# Antibody variants against a STAS domain-containing protein

The target was a STAS domain-containing protein from Methanomicrobiales: MTSENTEINLLHTLRKEAGSALKVDIWYEGEIWVFHPVGSIDTGTCGDLEVTLIEGIQQGMRWIVLDMTDVRYISSAGIRVLILGAKTLKQKNGELKLSTLNKTVEEIIQMTGLKKVIPVYPDNQSAIHSFSTKE

The starting antibody Fv, numbered sequentially along each chain, was: VH: QVQLVQSGAEVKKPGASVKVSCKASGYTEDFDFMHWVRQAPGQGLEWMGRIDLIDGETKYAPRLQDRVTMTRDTSTSTVYMELSSLRSEDTAVYYCARQDFLSLEYWGQGTTVTVSS VL: DVVMTQSPLSLPVTLGQPASISCKSSQSLLLGGGLSFLNWFQQRPGQSPRRLIYETSNRSSGVPDRFSGSGSGTDFTLKISRVEAEDVGVYYCMQFSHFPVTFGQGTRLEIK

The two are predicted to dock like this:
């Protein structure tokens, strides 16, 4: 609890680097990072998410939750970014997880089969706790 | 580069079954669903169903669900479509097609199945 | 089931002239977020279908830019700006917004 102001300042710094139509708020809990994009993940915006994910991984993030609470929809280009992020993390012994899908995004992820490839959780806390219950 | 190679042509009698195979080569690890689509002579395309290569989950066209069975062999990257209780109207070219997002990007060469008395 | 209706079913075109094919769905193909999962395929004589267009307007890799797709909801169009001899074949629309996946009846394109 006492380190939350430092965490907020770090998250604020990372957020500033995403200067496009897709805003990504970042915070952490222990070793687990939560990325909160706001808007649609499509051809025009998915590049911003990709850069943010890859830069975070290069800076040492390994356990990432993508909070989809405010993601209205996702295109094929967005799906490819999620797969790239998941694969990049797997190569570094990390993992990407999704949380809090709306009905529209959940249908797309189910019809495309992505839900079988990237774990999905109902909320951030269940996604975060899943990293510790594994081992 | 993805290639889908299907088994050869089949001639069957009414009431028999046919099993067509589709092997993916050059396939990436992201391949999840293989679809089957058929085309009767001079007719259009009819979706038959899909199978998840990874876990074997299937979804069939309601019109065919009592007669179609799809299976897979993950060790050989091969899927199979079996159609039972064949009728003359099942005479068609049968295609496998790989799902890409919400589309069918890659298609096999087709397998002609002829059902005649 | 979503019924996909193409028109015309037969399309004779003079070489070098434009061609246009209509596809209408019995239900909206919008699947949240304003996306319609309407696809176009070309089937040349004796060949497997080849995807031309996905997500209404995106060309597949290797498809010439004389092919374009447009539309939304229930009304969709494939256009060929200048028909070439290699374009002879049957064109199908396909929707992937709803199960079961369904195709239009096909449009046979021929050179006059």

All structures and binding effects here were predicted rather than measured, and may be mistaken.

## The heavy-chain loops and CDR-L1

In trial 1, with heavy-chain D55Y and light-chain L31I/G33L, predicted binding came out weaker than for the starting design, which remained the baseline. Heavy-chain D55 had formed a salt bridge with target K116, light-chain L31 had rested against target I108, and light-chain G33 had grazed target Y73. The variant could not be placed reliably on the target. Losing the charge pair may have mattered, but no replacement was tested alone.

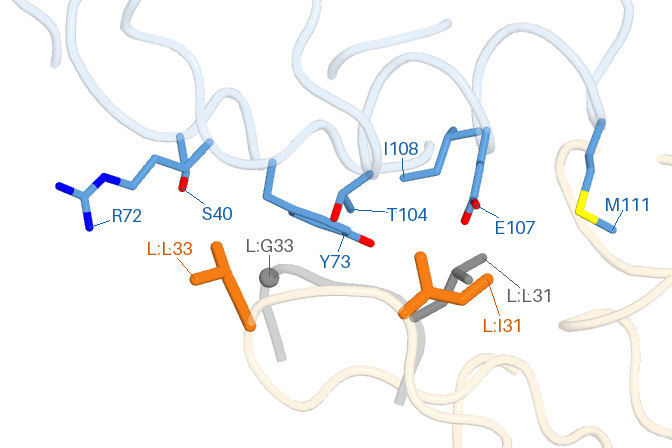
Light-chain L31I/G33L near target Y73, T104 and I108, with old side chains in gray, new ones in orange and target residues in blue. Throughout, dashed lines are the polar contacts of just the one model drawn; the discussion ignores those that don't recur across predictions.

When trial 2 introduced heavy-chain I54D/F101L, we saw tighter predicted binding, and this variant became the baseline. Heavy-chain position 54 made no lasting contact before or after. Heavy-chain F101 had covered target S75, S76, I79, I108 and T112, whereas leucine lay against S76, I79 and R80, perhaps fitting that helical surface better. Elsewhere, heavy-chain F31 reached target V117, heavy-chain F33 reached target T112, and light-chain E55 gained a hydrogen bond to the backbone of target S76. Heavy-chain E57 lost its salt bridge to target K116.

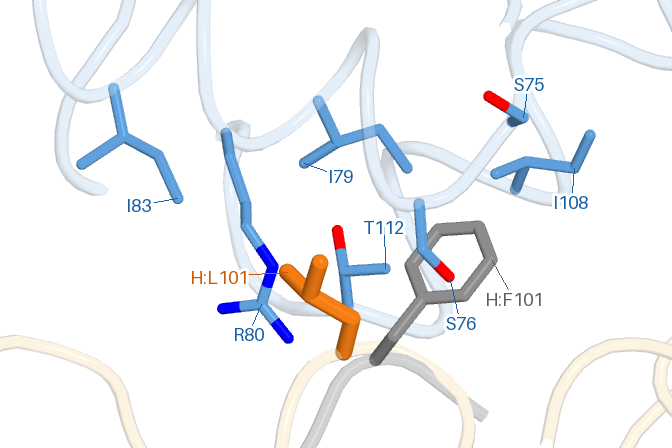
Heavy-chain F101L beside target S76, I79, R80 and T112.

Once heavy-chain F33P and light-chain L35Q/S97T were considered in trial 3, binding was expected to decrease, so the baseline stood. Proline lost the ring's contacts with target T112 and G113, glutamine kept target Y73 but lost S75, and light-chain position 97 still only brushed target M111. Target M111 also lost its backbone hydrogen bond with heavy-chain Q99 and its contact with light-chain F96, while light-chain R51 approached the like-charged target R80. New packing elsewhere apparently did not compensate.

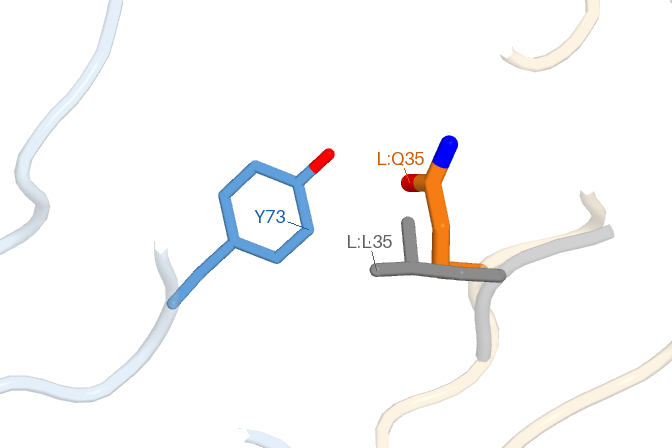
Light-chain L35Q beside target Y73, with the old binder superimposed on the new pose.

## Around target Y73, S76 and T112

With light-chain G34L/L35M/E55W in trial 4, predicted binding came out far weaker, and the baseline was kept. In the light chain, G34 had skimmed target Y73, L35 had covered target Y73 and S75, and E55 had lain against target S75 and S76, hydrogen bonding to the latter's backbone. No dependable pose emerged. Tryptophan is bulky and cannot accept that bond as a carboxylate does, which offered one possible explanation.

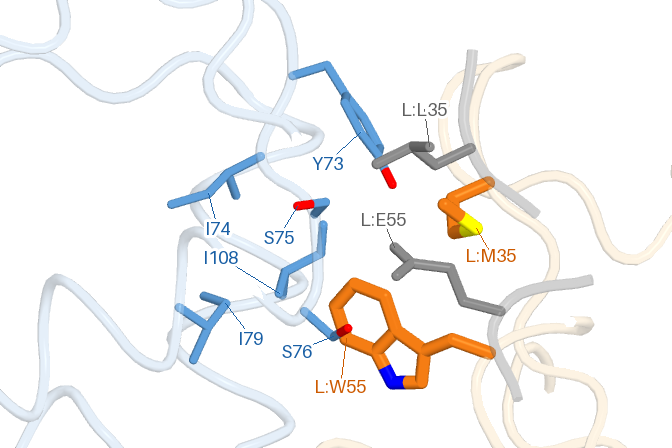
Light-chain L35M/E55W near target Y73, S75 and S76.

Introducing light-chain E55N alone in trial 5 gave far looser predicted binding, and the replacement was dropped. Again the model found no reliable placement, but here a single replacement was responsible. Asparagine is shorter than glutamate and uncharged, suggesting that the reach to target S76, the negative charge, or both were important.

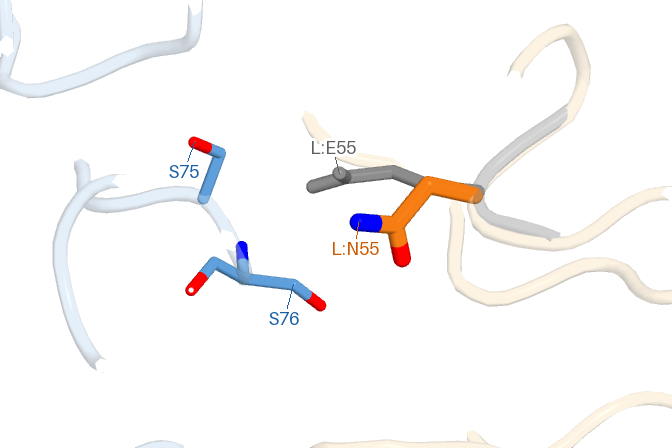
Light-chain E55N beside target S75 and S76, with the variant superimposed on the earlier design's pose.

For trial 6, heavy-chain F33L with light-chain G32K, binding was expected to fall sharply, leaving the baseline unchanged. Heavy-chain F33 had lain over target T112 and G113, while light-chain G32 had lightly touched target R72, Y73 and T104. The new pose was uncertain. Leucine may have been a poor substitute for a flat ring against glycine, or lysine may have brought unwelcome bulk and positive charge near target R72.

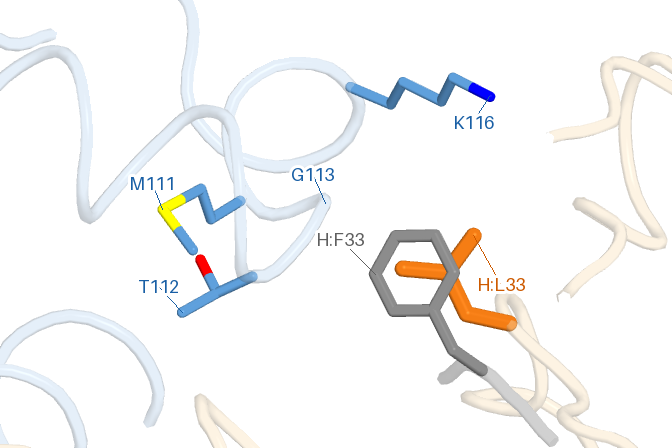
Heavy-chain F33L near target M111, T112 and G113.

With heavy-chain L101W and light-chain L35Q in trial 7, computed binding came out weaker, and neither was kept. Tryptophan touched the same target residues as the original phenylalanine, giving up R80, and glutamine again lost target S75. The bond from light-chain E55 to the target S76 backbone also disappeared. It had been absent with phenylalanine too, so a large ring at heavy-chain 101 may have interfered with it.

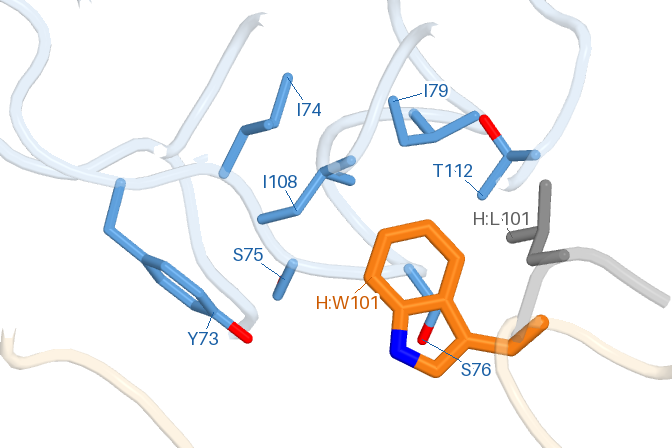
Heavy-chain L101W among target S75, S76, I79, I108 and T112.

## CDR-L1 between target Y73 and I108

When trial 8 introduced light-chain L35M, predicted binding held about steady, and the baseline was retained. Methionine kept target S75 and exchanged Y73 for I108. Heavy-chain F33 lost target T112, light-chain F96 lost target M111, and light-chain E55 lost its bond to the target S76 backbone. The contacts did not explain the level result, which suggested that this hydrogen bond was not the whole of the glutamate's value.

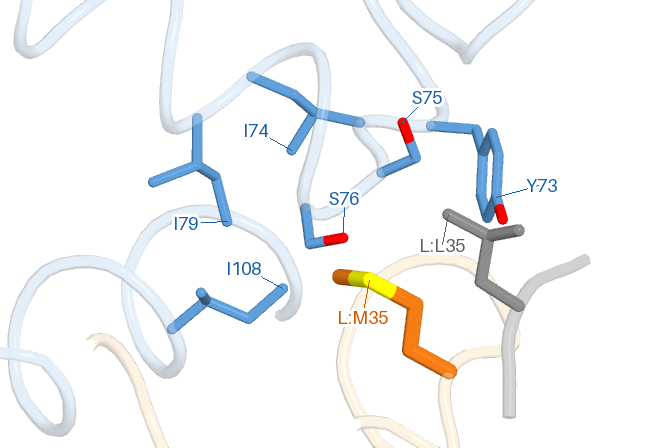
Light-chain L35M near target Y73, S75 and I108.

Once light-chain L35F/V101P was considered in trial 9, binding was expected to increase, and both replacements were carried forward. Phenylalanine met target Y73 and S75 as leucine had, while light-chain position 101 had no stable target contact in either form. Heavy-chain E29 gained a salt bridge to target K87, and light-chain F96 lost target M111. Aromatic packing on the tyrosine or a proline-stiffened CDR-L3 could have helped.

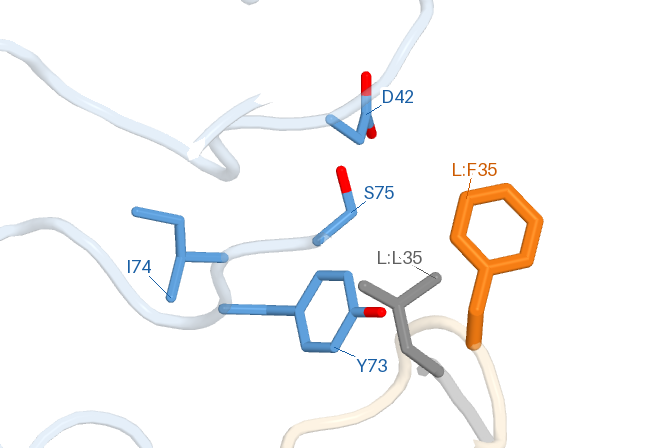
Light-chain L35F beside target D42, Y73 and S75.

With light-chain F37L in trial 10, predicted binding came out stronger, making a new baseline. Phenylalanine had pressed against target I108, whereas leucine only grazed target Y73 and M111. The benefit therefore seemed indirect: heavy-chain L102 now reached target I108, and heavy-chain D54 formed a salt bridge with target K116. A smaller side chain may have let the heavy-chain loops settle more closely.

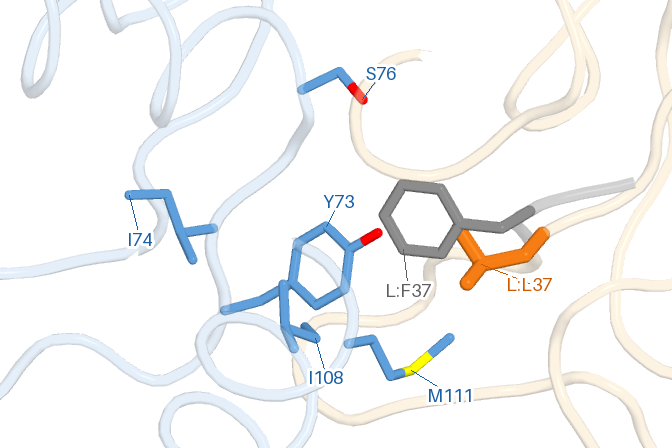
Light-chain F37L near target Y73, I108 and M111.

## CDR-H3 and the target helix from S76 to I83

Introducing heavy-chain F31V/L101H in trial 11 gave much looser predicted binding, so the baseline stood. Heavy-chain F31 had contacted target G113, K116 and V117, and heavy-chain L101 had contacted target S76, I79, R80 and T112. No trustworthy pose remained. Shrinking one hydrophobic side chain and making the other polar plausibly weakened both patches.

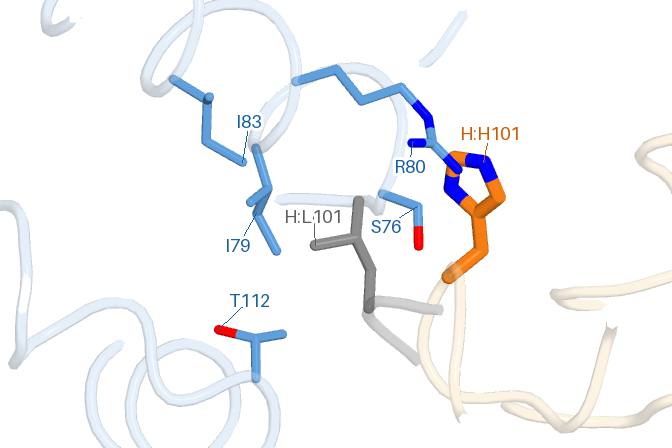
Heavy-chain L101H near target S76, I79 and R80, with the variant superimposed on the earlier design's pose.

For trial 12, heavy-chain L101Y with light-chain E55L, binding was expected to decrease greatly, and the pair was discarded. The glutamate had hydrogen bonded to both the backbone and side chain of target S76, which leucine's side chain could not do. Tyrosine also returned a large ring to the position facing target I79. Either could have contributed, but the pose was too uncertain to show new contacts.

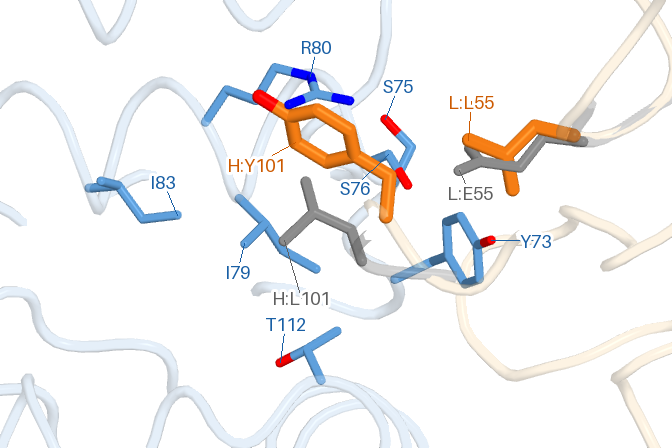
Heavy-chain L101Y and light-chain E55L near target S75, S76, I79 and R80, with the variant superimposed on the earlier design's pose.

With heavy-chain L101K and light-chain G32N/Y54F in trial 13, predicted binding came out far weaker, and the baseline stayed. Light-chain G32 had only brushed target R72, Y73 and T104, as the light-chain framework residue Y54 had brushed target S76. The variant had no reliable placement, but a positive lysine facing the target's hydrophobic I79 and positive R80 seemed the likeliest difficulty.

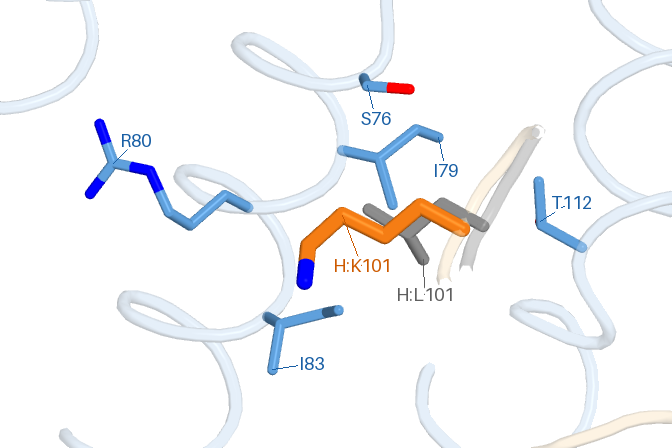
Heavy-chain L101K near target I79, R80 and I83.

When trial 14 introduced heavy-chain E29V/L101I and light-chain F35G, we saw tighter predicted binding, and all three entered the baseline. Valine lost the salt bridge to target K87. Isoleucine kept target S76, I79 and R80 but not T112, and glycine left only a faint touch on target Y73 where phenylalanine had covered D42 and Y73. These losses did not account for the improvement.

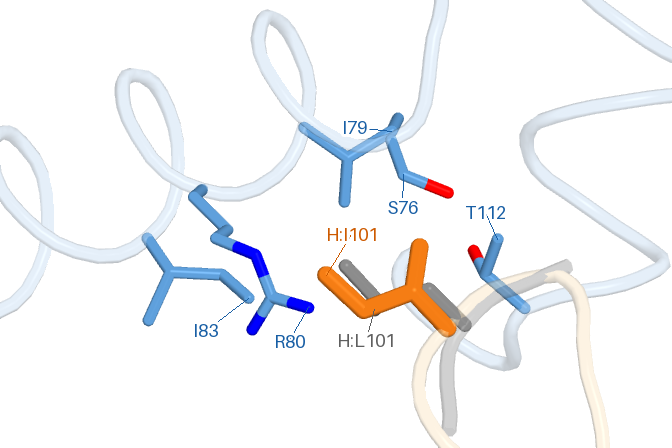
Heavy-chain L101I beside target S76, I79 and R80.

## Around target K116, Y73 and M111

Once heavy-chain D55L and light-chain G35L/F96W were considered in trial 15, binding was expected to increase, and the replacements were kept. Heavy-chain position 55 traded a salt bridge for packing against target K116, whose charge was still paired with heavy-chain D52 and D54. Light-chain L35 restored packing with target Y73 and S75, and light-chain W96 offered target M111 a larger ring. Heavy-chain D30 also gained a salt bridge to target K87. Added hydrophobic contact was a plausible cause, though no replacement was isolated.

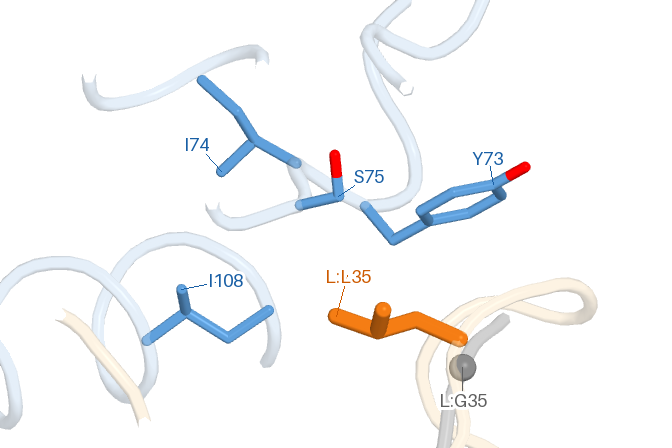
Light-chain G35L near target Y73, S75 and I108.

## The whole interface

The trial 15 variant was the best overall, with far stronger predicted binding than the start: VH: QVQLVQSGAEVKKPGASVKVSCKASGYTVDFDFMHWVRQAPGQGLEWMGRIDLDLGETKYAPRLQDRVTMTRDTSTSTVYMELSSLRSEDTAVYYCARQDILSLEYWGQGTTVTVSS VL: DVVMTQSPLSLPVTLGQPASISCKSSQSLLLGGGLSLLNWFQQRPGQSPRRLIYETSNRSSGVPDRFSGSGSGTDFTLKISRVEAEDVGVYYCMQWSHFPPTFGQGTRLEIK

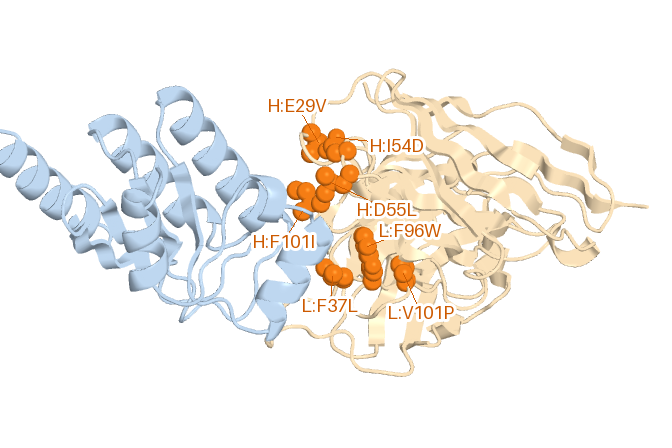
The final complex, with the target in pale blue, the binder in pale orange and side chains that differ from the start as orange spheres.

The predictions favored an aliphatic leucine or isoleucine at heavy-chain 101 against target S76, I79 and R80, with glutamate at light-chain 55 beside target S76. Around target I108 and M111, they favored hydrophobic cover from heavy-chain L102 and light-chain L31 and W96, with leucine rather than phenylalanine at light-chain 37. The aromatic heavy-chain F31 and F33 covered the region around target G113, while light-chain 35 tolerated several nonpolar sizes.

The heavy chain supplied further polar contacts: D30 to target K87, D52 and D54 to target K116, D100 to target R80, and Q99 to the target M111 backbone. None of these was tested alone.

The predictions most clearly disfavored exchanging light-chain E55 for the shorter, neutral asparagine. On the weaker evidence of combined replacements, they also argued against hydrophobic residues there, rings or positive charge at heavy-chain 101, loss of the rings at heavy-chain 31 and 33, glutamine at light-chain 35, and larger polar side chains in place of light-chain G32.